# A nanobody against a PEGA domain-containing protein from Sorangium cellulosum

The nanobody covers a patch of β-strands and neighbouring loops on its target, a PEGA domain-containing protein from Sorangium cellulosum. Valine, leucine and proline side chains give the patch its hydrophobic character, alongside several basic residues and backbone groups available for hydrogen bonding. All structures and outcomes here are computed rather than measured, so read every effect on binding as a prediction.

The target sequence, which may be a single domain of the protein: MLPEDLPLATGHKVPEGHGMLEVIAGSGDTLFVDGRKVGTGSVKLPLAPKDGAYEIRAKLRDEERVRFALVKAGRLTRLRIAPPWRR

The starting nanobody: DVQLVESGGGSVQAGGSLRLSCAASGKTDDILIMGWFRQAPGKEREGVAAGIIGLPSTYYADSVKGRFTVSLDNAENTVYLQMNSLKPEDTALYYCAARRMTPVVDVFGGDYNYWGQGTQVTVSS

Computed backbone of the complex, before any changes:
């Protein structure tokens, strides 16, 4: 699915100039943002916008799914990554 | 477990500079964010600066923006705080802190899992 561009939720305290990235994948997926392991299953992380998109990888065993998401200041970017057996 | 060891504190005159270092050791593969907090006598502990290991994102309290720079050395599991244009109100005990991979809705809020012993910074007028 394409990333969603949403308003920040109540309780999100994102530093000025930053947005929030939320990635929702399967509970067994290891998640990477620009090559950095950031968690499993799901992550929520304040990030600065950069020139270009963040690369998000979801890895389950030998399967990788790669997506790209733009982070916008003051916004929530939500990305859902389906498991590899769904085509 | 993770151990954090701060260094670089001391006394300087107003307008001076100091560089703090914090080395992390132990089971560091689960650490997502490293940063600095400070506490002055009679005040609550406050966030100063933080960064995500392996990503370029950095975060600052408004009171230190433009004067302090946080940087991270992934190869040495070390975070630094370069403090320039120091003011007497920067006088505090500075703590290094590290946070595991959990949802982050407030970089300076929530539970940081590991804390150093603190290093004193004193800025004379």
């Amino acid at each position: 699915m394409l990333p969603e561009d949403l308003p920040l939720a109540t309780g999100h305290k994102v530093p000025e100039g930053h947005g929030m990235l939320e990635v929702i994948a399967g509970s067994g997926d290891t998640l990477f943002v620009d090559g950095r392991k950031v968690g499993t299953g799901s992550v929520k992380l304040p990030l600065a916008p950069k020139d270009g998109a963040y690369e998000i990888r979801a890895k389950l065993r030998d399967e990788e799914r790669v997506r790209f998401a733009l982070v916008k200041a003051g916004r929530l970017t939500r990305l859902r990554i389906a498991p590899p057996w769904r085509r | 477990d993770v151990q954090l060891v701060e260094s670089g504190g001391g006394s300087v005159q107003a307008g001076g500079s100091l560089r703090l270092s914090c080395a992390a050791s132990g089971k560091t593969d689960d650490i997502l964010i490293m940063g600095w907090f400070r506490q002055a006598p009679g005040k609550e502990r406050e966030g100063v600066a933080a960064g995500i290991i392996g990503l370029p994102s950095t975060y600052y309290a408004d009171s230190v923006k433009g004067r302090f720079t946080v940087s991270l050395d992934n190869a040495e599991n070390t975070v630094y705080l370069q403090m320039n244009s120091l003011k007497p109100e920067d006088t505090a005990l500075y703590y290094c802190a590290a946070r595991r991979m959990t949802p982050v809705v407030d970089v300076f809020g929530g539970d940081y899992n590991y804390w150093g012993q603190g290093t004193q910074v004193t800025v004379s007028s």

Residues are numbered sequentially along each chain. At the start, binder L32 in CDR1 rests on target V38 and L45. CDR2 reaches from target V33 and R36 across to P15 and H18, while CDR3 touches target K37 to G39, K44 to P46, and H12, K13 and P15. All mutations are in the binder, and each candidate is made from and compared with the parent sequence, meaning the best design up to that point.

Candidate 1 carries I31K/L55T/V104I. In the parent sequence, the backbone of I31 hydrogen-bonds to target R36, and L55 in CDR2 lies against target V33 and R36. V104 in CDR3 pairs its backbone with that of target K44 and touches target L45 and P46. By the model, this candidate is far less likely to bind. No reliable complex emerges. Trading leucine for a shorter, polar threonine may cost hydrophobic contact, but the three effects cannot be separated.

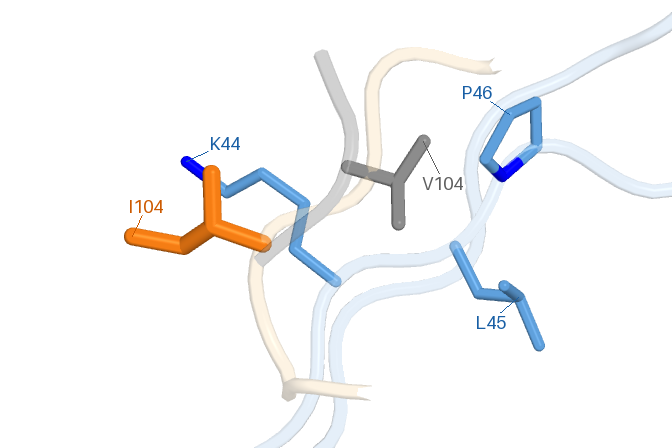
V104I beside target K44, L45 and P46, with the old side chain in gray, the new one in orange and target residues in blue. Throughout, dashed lines are the polar contacts of just the one model drawn; only those that persist from model to model count as bonds in the text.

Candidate 2 changes CDR3 with M101W/V104I/D106G. M101 stretches across target K37, V38 and G39, V104 sits along target K44 to P46, and D106 touches target K13. The model makes binding much less likely and cannot place the nanobody with confidence. A rigid indole may fit poorly where a flexible methionine follows the strand, and glycine could also loosen the loop.

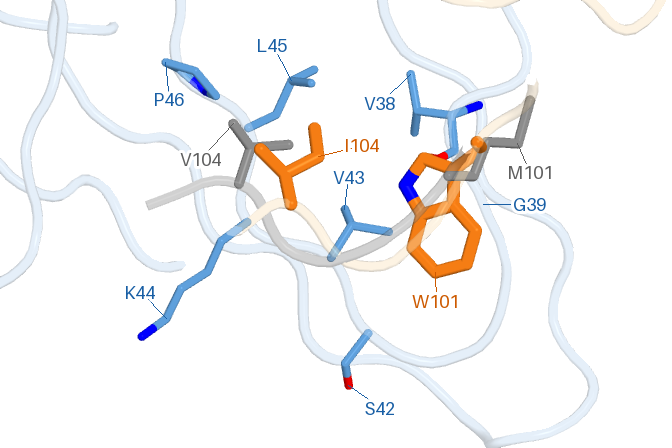
M101W and V104I with target V38, G39 and S42 to P46.

Candidate 3 combines L55V/T102N/V107I. L55 contacts target V33 and R36, while in CDR3, T102 grazes target K44 and V107 rests on target P15 and P46. Predicted binding becomes far less likely. There is no trustworthy structure to inspect, though one possibility is that valine, shorter than leucine and branched nearer the backbone, cannot reach the same surface.

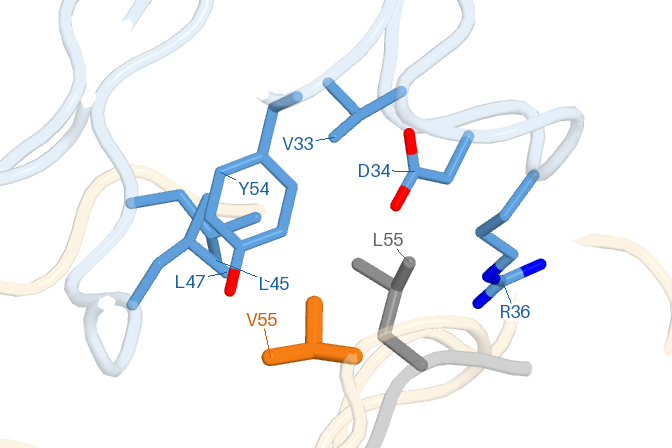
L55V among target V33, R36, L45 and L47.

Candidate 4 has the single mutation S57T, at a CDR2 serine that hydrogen-bonds to the backbone of target A48. It is more likely to bind, by the model, and becomes the parent sequence. T57 leans on target L47 in place of that hydrogen bond, and binder L32 loses contact with target L45. Threonine keeps a hydroxyl and adds a methyl group, which probably suits a spot where polar backbone and hydrophobic side chains lie together.

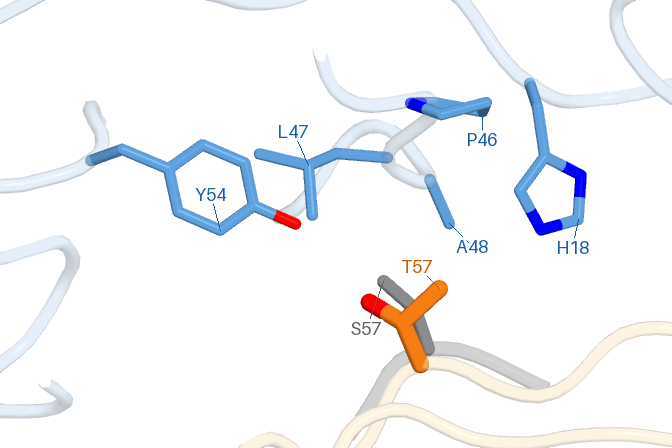
S57T near target H18, P46, L47 and A48.

Candidate 5 introduces P103K/V104T in CDR3. P103 only brushes target K44, whereas V104 forms a backbone hydrogen bond with that residue and covers target L45 and P46. The pair leaves the nanobody much less likely to bind in the model, with no dependable pose. In this arrangement of the loop, threonine may put a hydroxyl against a nonpolar surface, although losing the proline's rigidity could also matter.

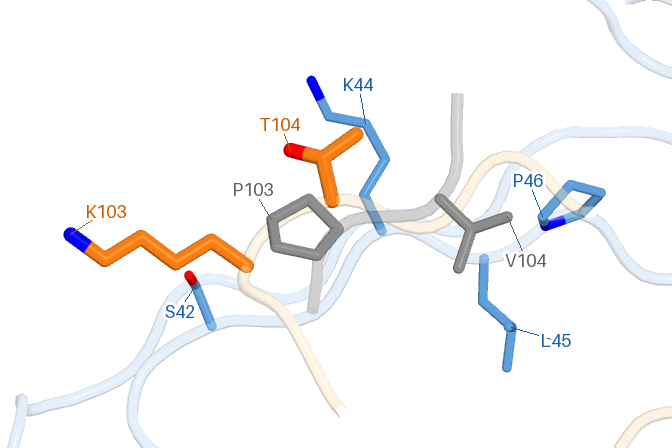
P103K and V104T with target S42, K44, L45 and P46.

Candidate 6 carries I53V/G54N/V107L. In CDR2, I53 lies against target R36 and hydrogen-bonds to it through its backbone, and G54 just reaches the same arginine. V107 touches target P46. The model finds this candidate more likely to bind, and all three mutations are carried forward. V53 and N54 only skim target R36, and L107 stays on target P46, but the nanobody shifts. Binder L55 gains target L47, and binder P56 gains a backbone hydrogen bond with target A48 and contact with target Y54. Binder Y59 lets go of target H18 and P46. The benefit plausibly comes from this reseating of CDR2, and no single mutation can be credited.

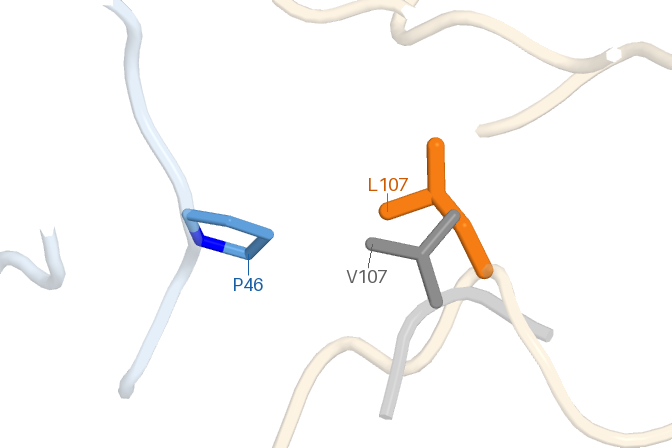
V107L next to target P46.

Candidate 7 pairs T57S/M101T. T57 now sits against target H18 and P46 and hydrogen-bonds to the backbone of that proline, while M101 covers target K37 and V38. Binding is far less likely by the model, which offers no convincing complex. Both mutations remove nonpolar surface from residues in contact with the target, so either could be responsible.

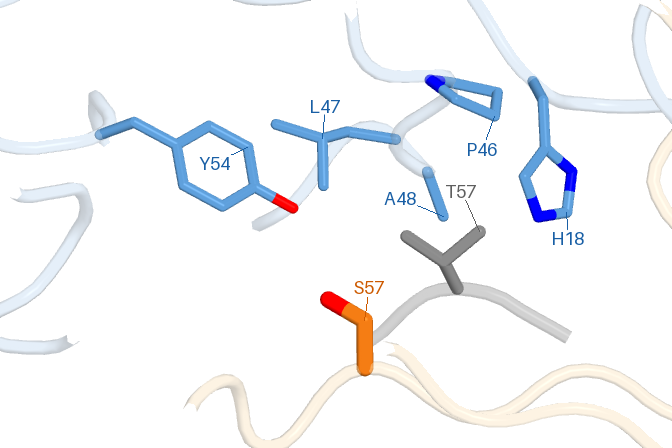
T57S near target H18, P46, L47 and A48.

Candidate 8 makes one change, L55Y, where the leucine nestles among target V33, R36 and L47. The predicted chance of binding falls steeply. No pose is reliable enough to show the tyrosine's contacts, but the loss belongs to this mutation alone. A long, flat ring with a polar tip probably does not fit the space that leucine fills.

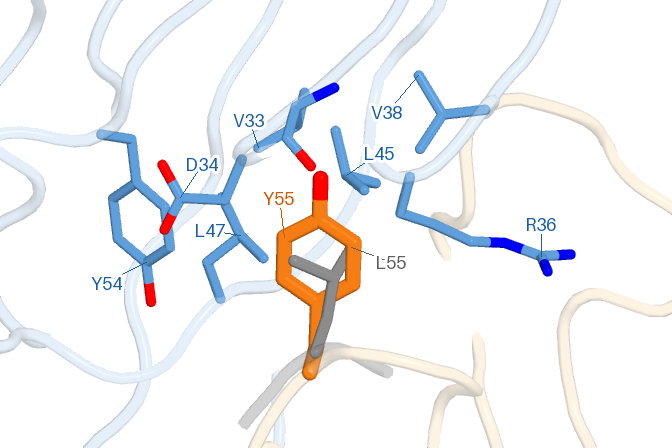
L55Y among target V33, R36, V38 and L47.

Candidate 9 brings I31V/P56F. I31 in CDR1 holds target R36 through a backbone hydrogen bond, and P56 in CDR2 pairs with the backbone of target A48 while resting on target Y54. By the model, the result is much less likely to bind, and its placement is uncertain. Proline may hold CDR2 in the shape that these contacts need, which phenylalanine would not, though a contribution from I31V cannot be excluded.

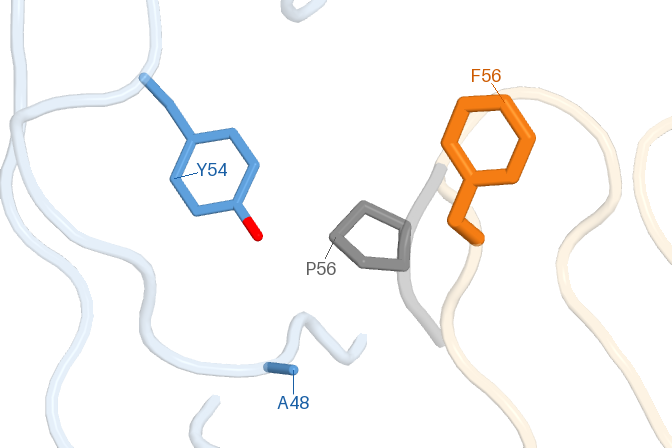
P56F beside target A48 and Y54.

Candidate 10 alters CDR3 with V105Q/L107E. Since the shift in candidate 6, V105 occupies the former place of V104, with a backbone hydrogen bond to target K44 and contacts along target K44, L45 and P46. L107 also touches that proline. The model rates binding as far less likely and settles on no credible complex. An amide and a carboxylate are costly to strip of water, so they probably make poor partners for this largely nonpolar stretch.

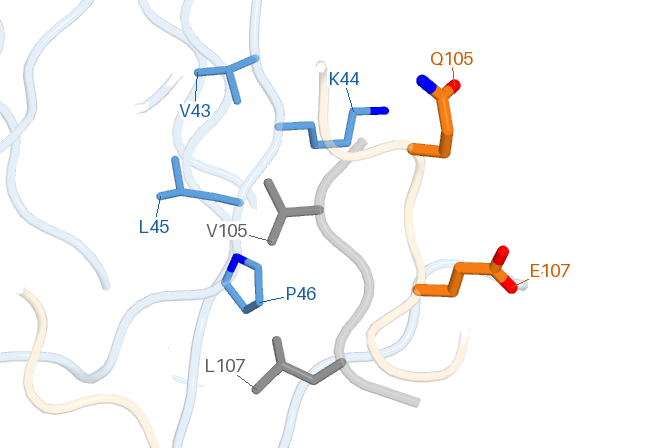
V105Q and L107E along target V43 to P46.

Candidate 11 is L55F, again replacing the leucine that contacts target V33, R36 and L47. It is much less likely to bind, according to the model, and yields no dependable structure. Phenylalanine lacks the hydroxyl of tyrosine yet fares similarly, which suggests that the size or shape of the ring is the difficulty and that hydrophobicity alone is not enough here.

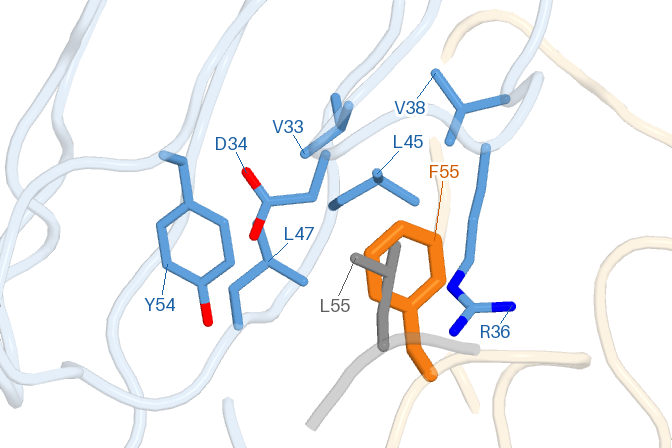
L55F among target V33, R36, V38 and L47.

Candidate 12 combines D29I/L107N. D29 in CDR1 makes only glancing contact with target R36, and L107 rests on target P46. Modelled binding becomes far less likely. The nanobody moves, and neither new residue keeps a steady contact with the target. Binder V105 stops packing against target K44, and binder F108 leaves target K13 and V14. These losses lie in CDR3, which points toward the polar asparagine, although D29I is not tested separately.

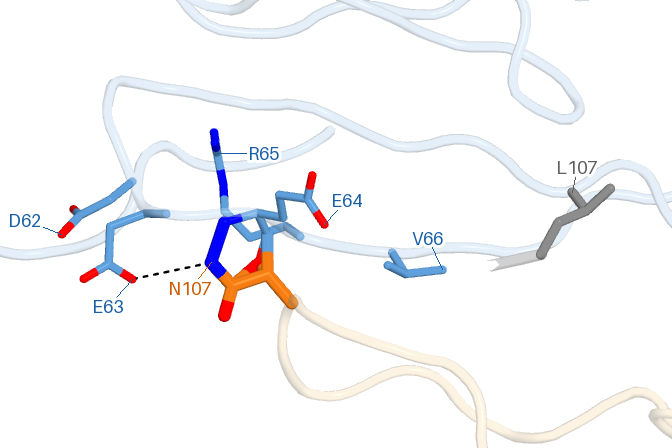
L107N with target D62 to V66.

Candidate 13 has M101L alone, at the methionine lying over target K37 and V38. The model judges it less likely to bind. L101 touches the same two residues, and binder D30 even gains a salt bridge with target K37, so the contacts do not explain the decline. An unbranched methionine may simply follow this surface more closely.

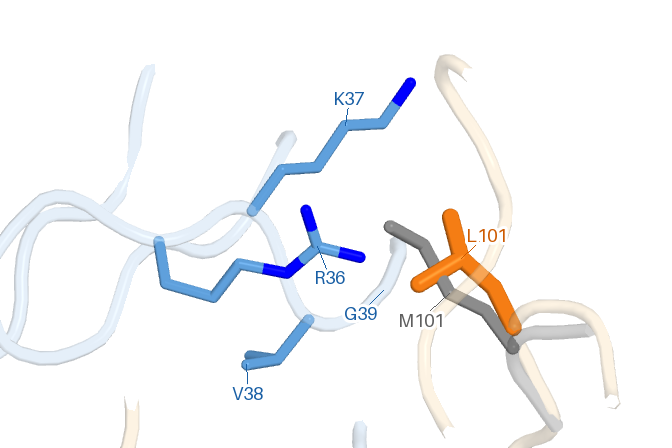
M101L along target R36 to G39.

Candidate 14 changes CDR2 with I52Q/L55P. I52 lightly touches target L45 and P46, and L55 sits among target V33, R36 and L47. This pair is far less likely to bind by the model, and no reliable pose results. Proline both shortens the side chain at 55 and constrains the backbone, while glutamine brings a polar group near hydrophobic residues. Either could unseat the loop.

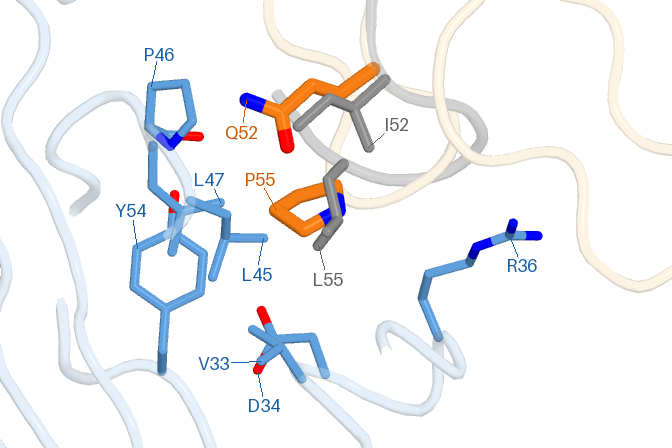
I52Q and L55P with target V33, R36 and L45 to L47.

Candidate 15 carries I52F/N54L/M101I. I52 is at the edge of contact with target L45 and P46, as N54 is with target R36, and M101 lies on target K37 and V38. The computed likelihood of binding drops sharply, leaving no trustworthy interface. A branched residue at 101 may contribute, in line with candidate 13, and phenylalanine may crowd position 52.

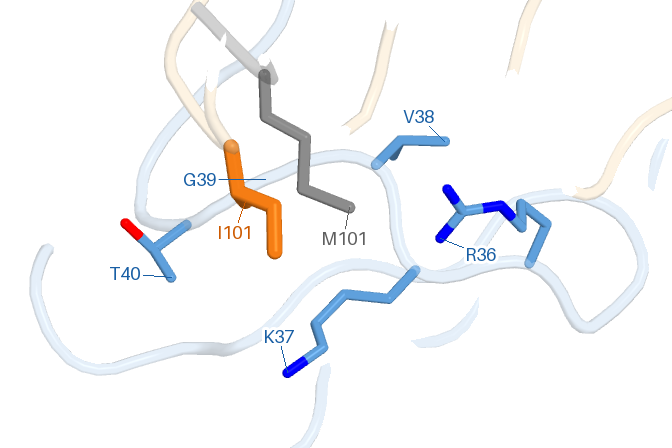
M101I along target R36 to T40.

Candidate 16 introduces Y59M/P103K. Y59 in CDR2 rests on target P15, and P103 now shares a backbone hydrogen bond with target K44. Binding is more likely, by the model, and this becomes the parent sequence. M59 and K103 keep those contacts, and K103 adds a hydrogen bond to the backbone of target T40. The backbone of binder V53 also bonds to target R36. Packing is lost between binder V105, L107 and F108 and target K44, P46 and K13, respectively. The long reach of lysine to a backbone carbonyl may explain the gain, but Y59M could share in it.

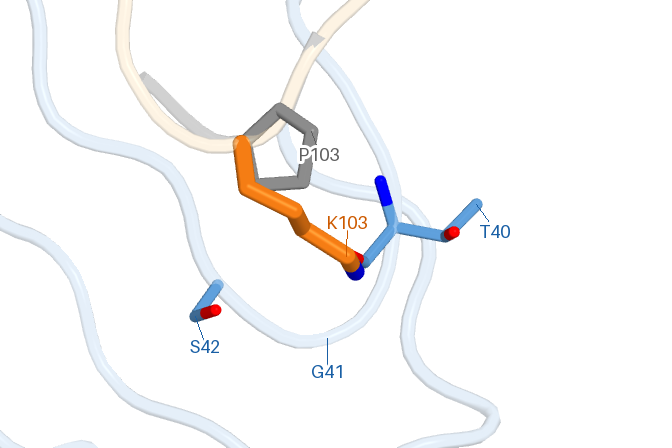
P103K near target T40, G41 and S42.

Candidate 17 pairs N54G/V104T. N54 has only marginal contact with target R36, as does V104 with target K44. The model finds it about as likely to bind as the parent sequence, which is retained. G54 has no steady target contact, and T104 lies against target K44. K103 and T104 are thus tolerated together here, unlike in candidate 5, perhaps because V105 has taken over the hydrophobic site on target L45 and P46.

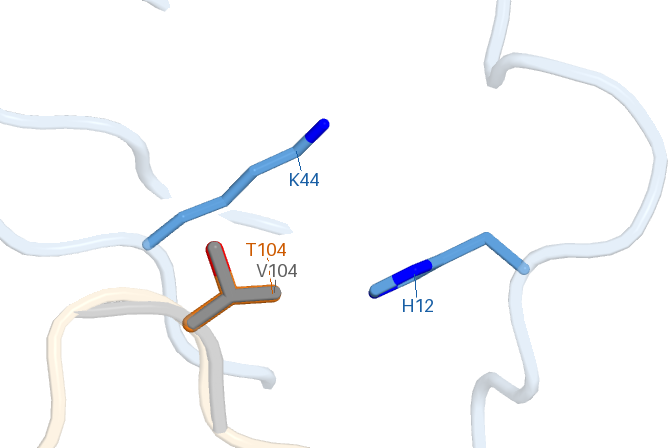
V104T beside target H12 and K44.

The best design overall is candidate 16, which carries I53V/G54N/S57T/Y59M/P103K/V107L. By the model it is far more likely to bind than the starting nanobody, and its interface is predicted with confidence.

Its sequence: DVQLVESGGGSVQAGGSLRLSCAASGKTDDILIMGWFRQAPGKEREGVAAGIVNLPTTMYADSVKGRFTVSLDNAENTVYLQMNSLKPEDTALYYCAARRMTKVVDLFGGDYNYWGQGTQVTVSS

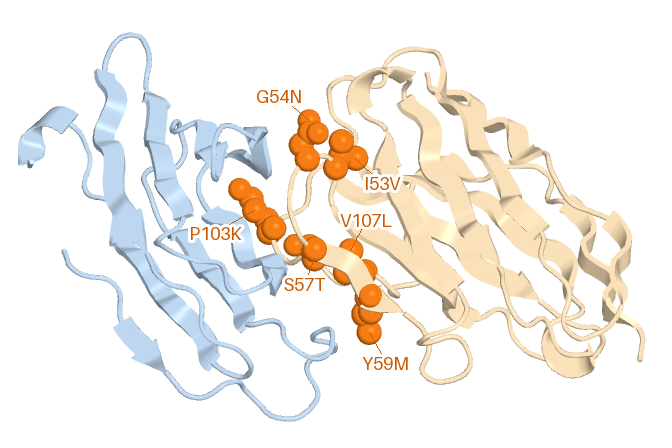
The whole final complex, with the target in pale blue, the binder in pale orange and the side chains that differ from the start as orange spheres.

The predictions favor a binder that combines closely fitted, mostly aliphatic side chains with hydrogen bonds to the target's backbone. In CDR2, that means leucine at 55 against target V33, R36 and L47, and threonine at 57, which packs against target H18 and P46 and bonds to the latter's backbone. Proline at 56, meeting target A48 and Y54, also appears worth keeping. In CDR3, they favor flexible methionine at 101 across target K37 to G39 and, on less direct evidence, lysine at 103 reaching target T40 and a small hydrophobic residue at 105 over target L45 and P46. Only the preferences at 55, 57 and 101 rest on single mutations.

Around this core, the backbones of binder I31 and V53 bond to target R36, that of binder T58 to target H18, and those of binder K103 and V105 to target K44. Binder L32, I52 and M59 add nonpolar contact with target V38, L45 and P15, respectively, and binder framework residue K65 forms a salt bridge with target E16. Binder positions 54 and 104 appear to have some latitude in the final pose. The predictions disfavor aromatic rings at 55 and leucine at 101. Combined mutations also argue against shorter residues at 55, bulky or β-branched ones at 101, and polar side chains at whichever CDR3 positions cover target L45 and P46.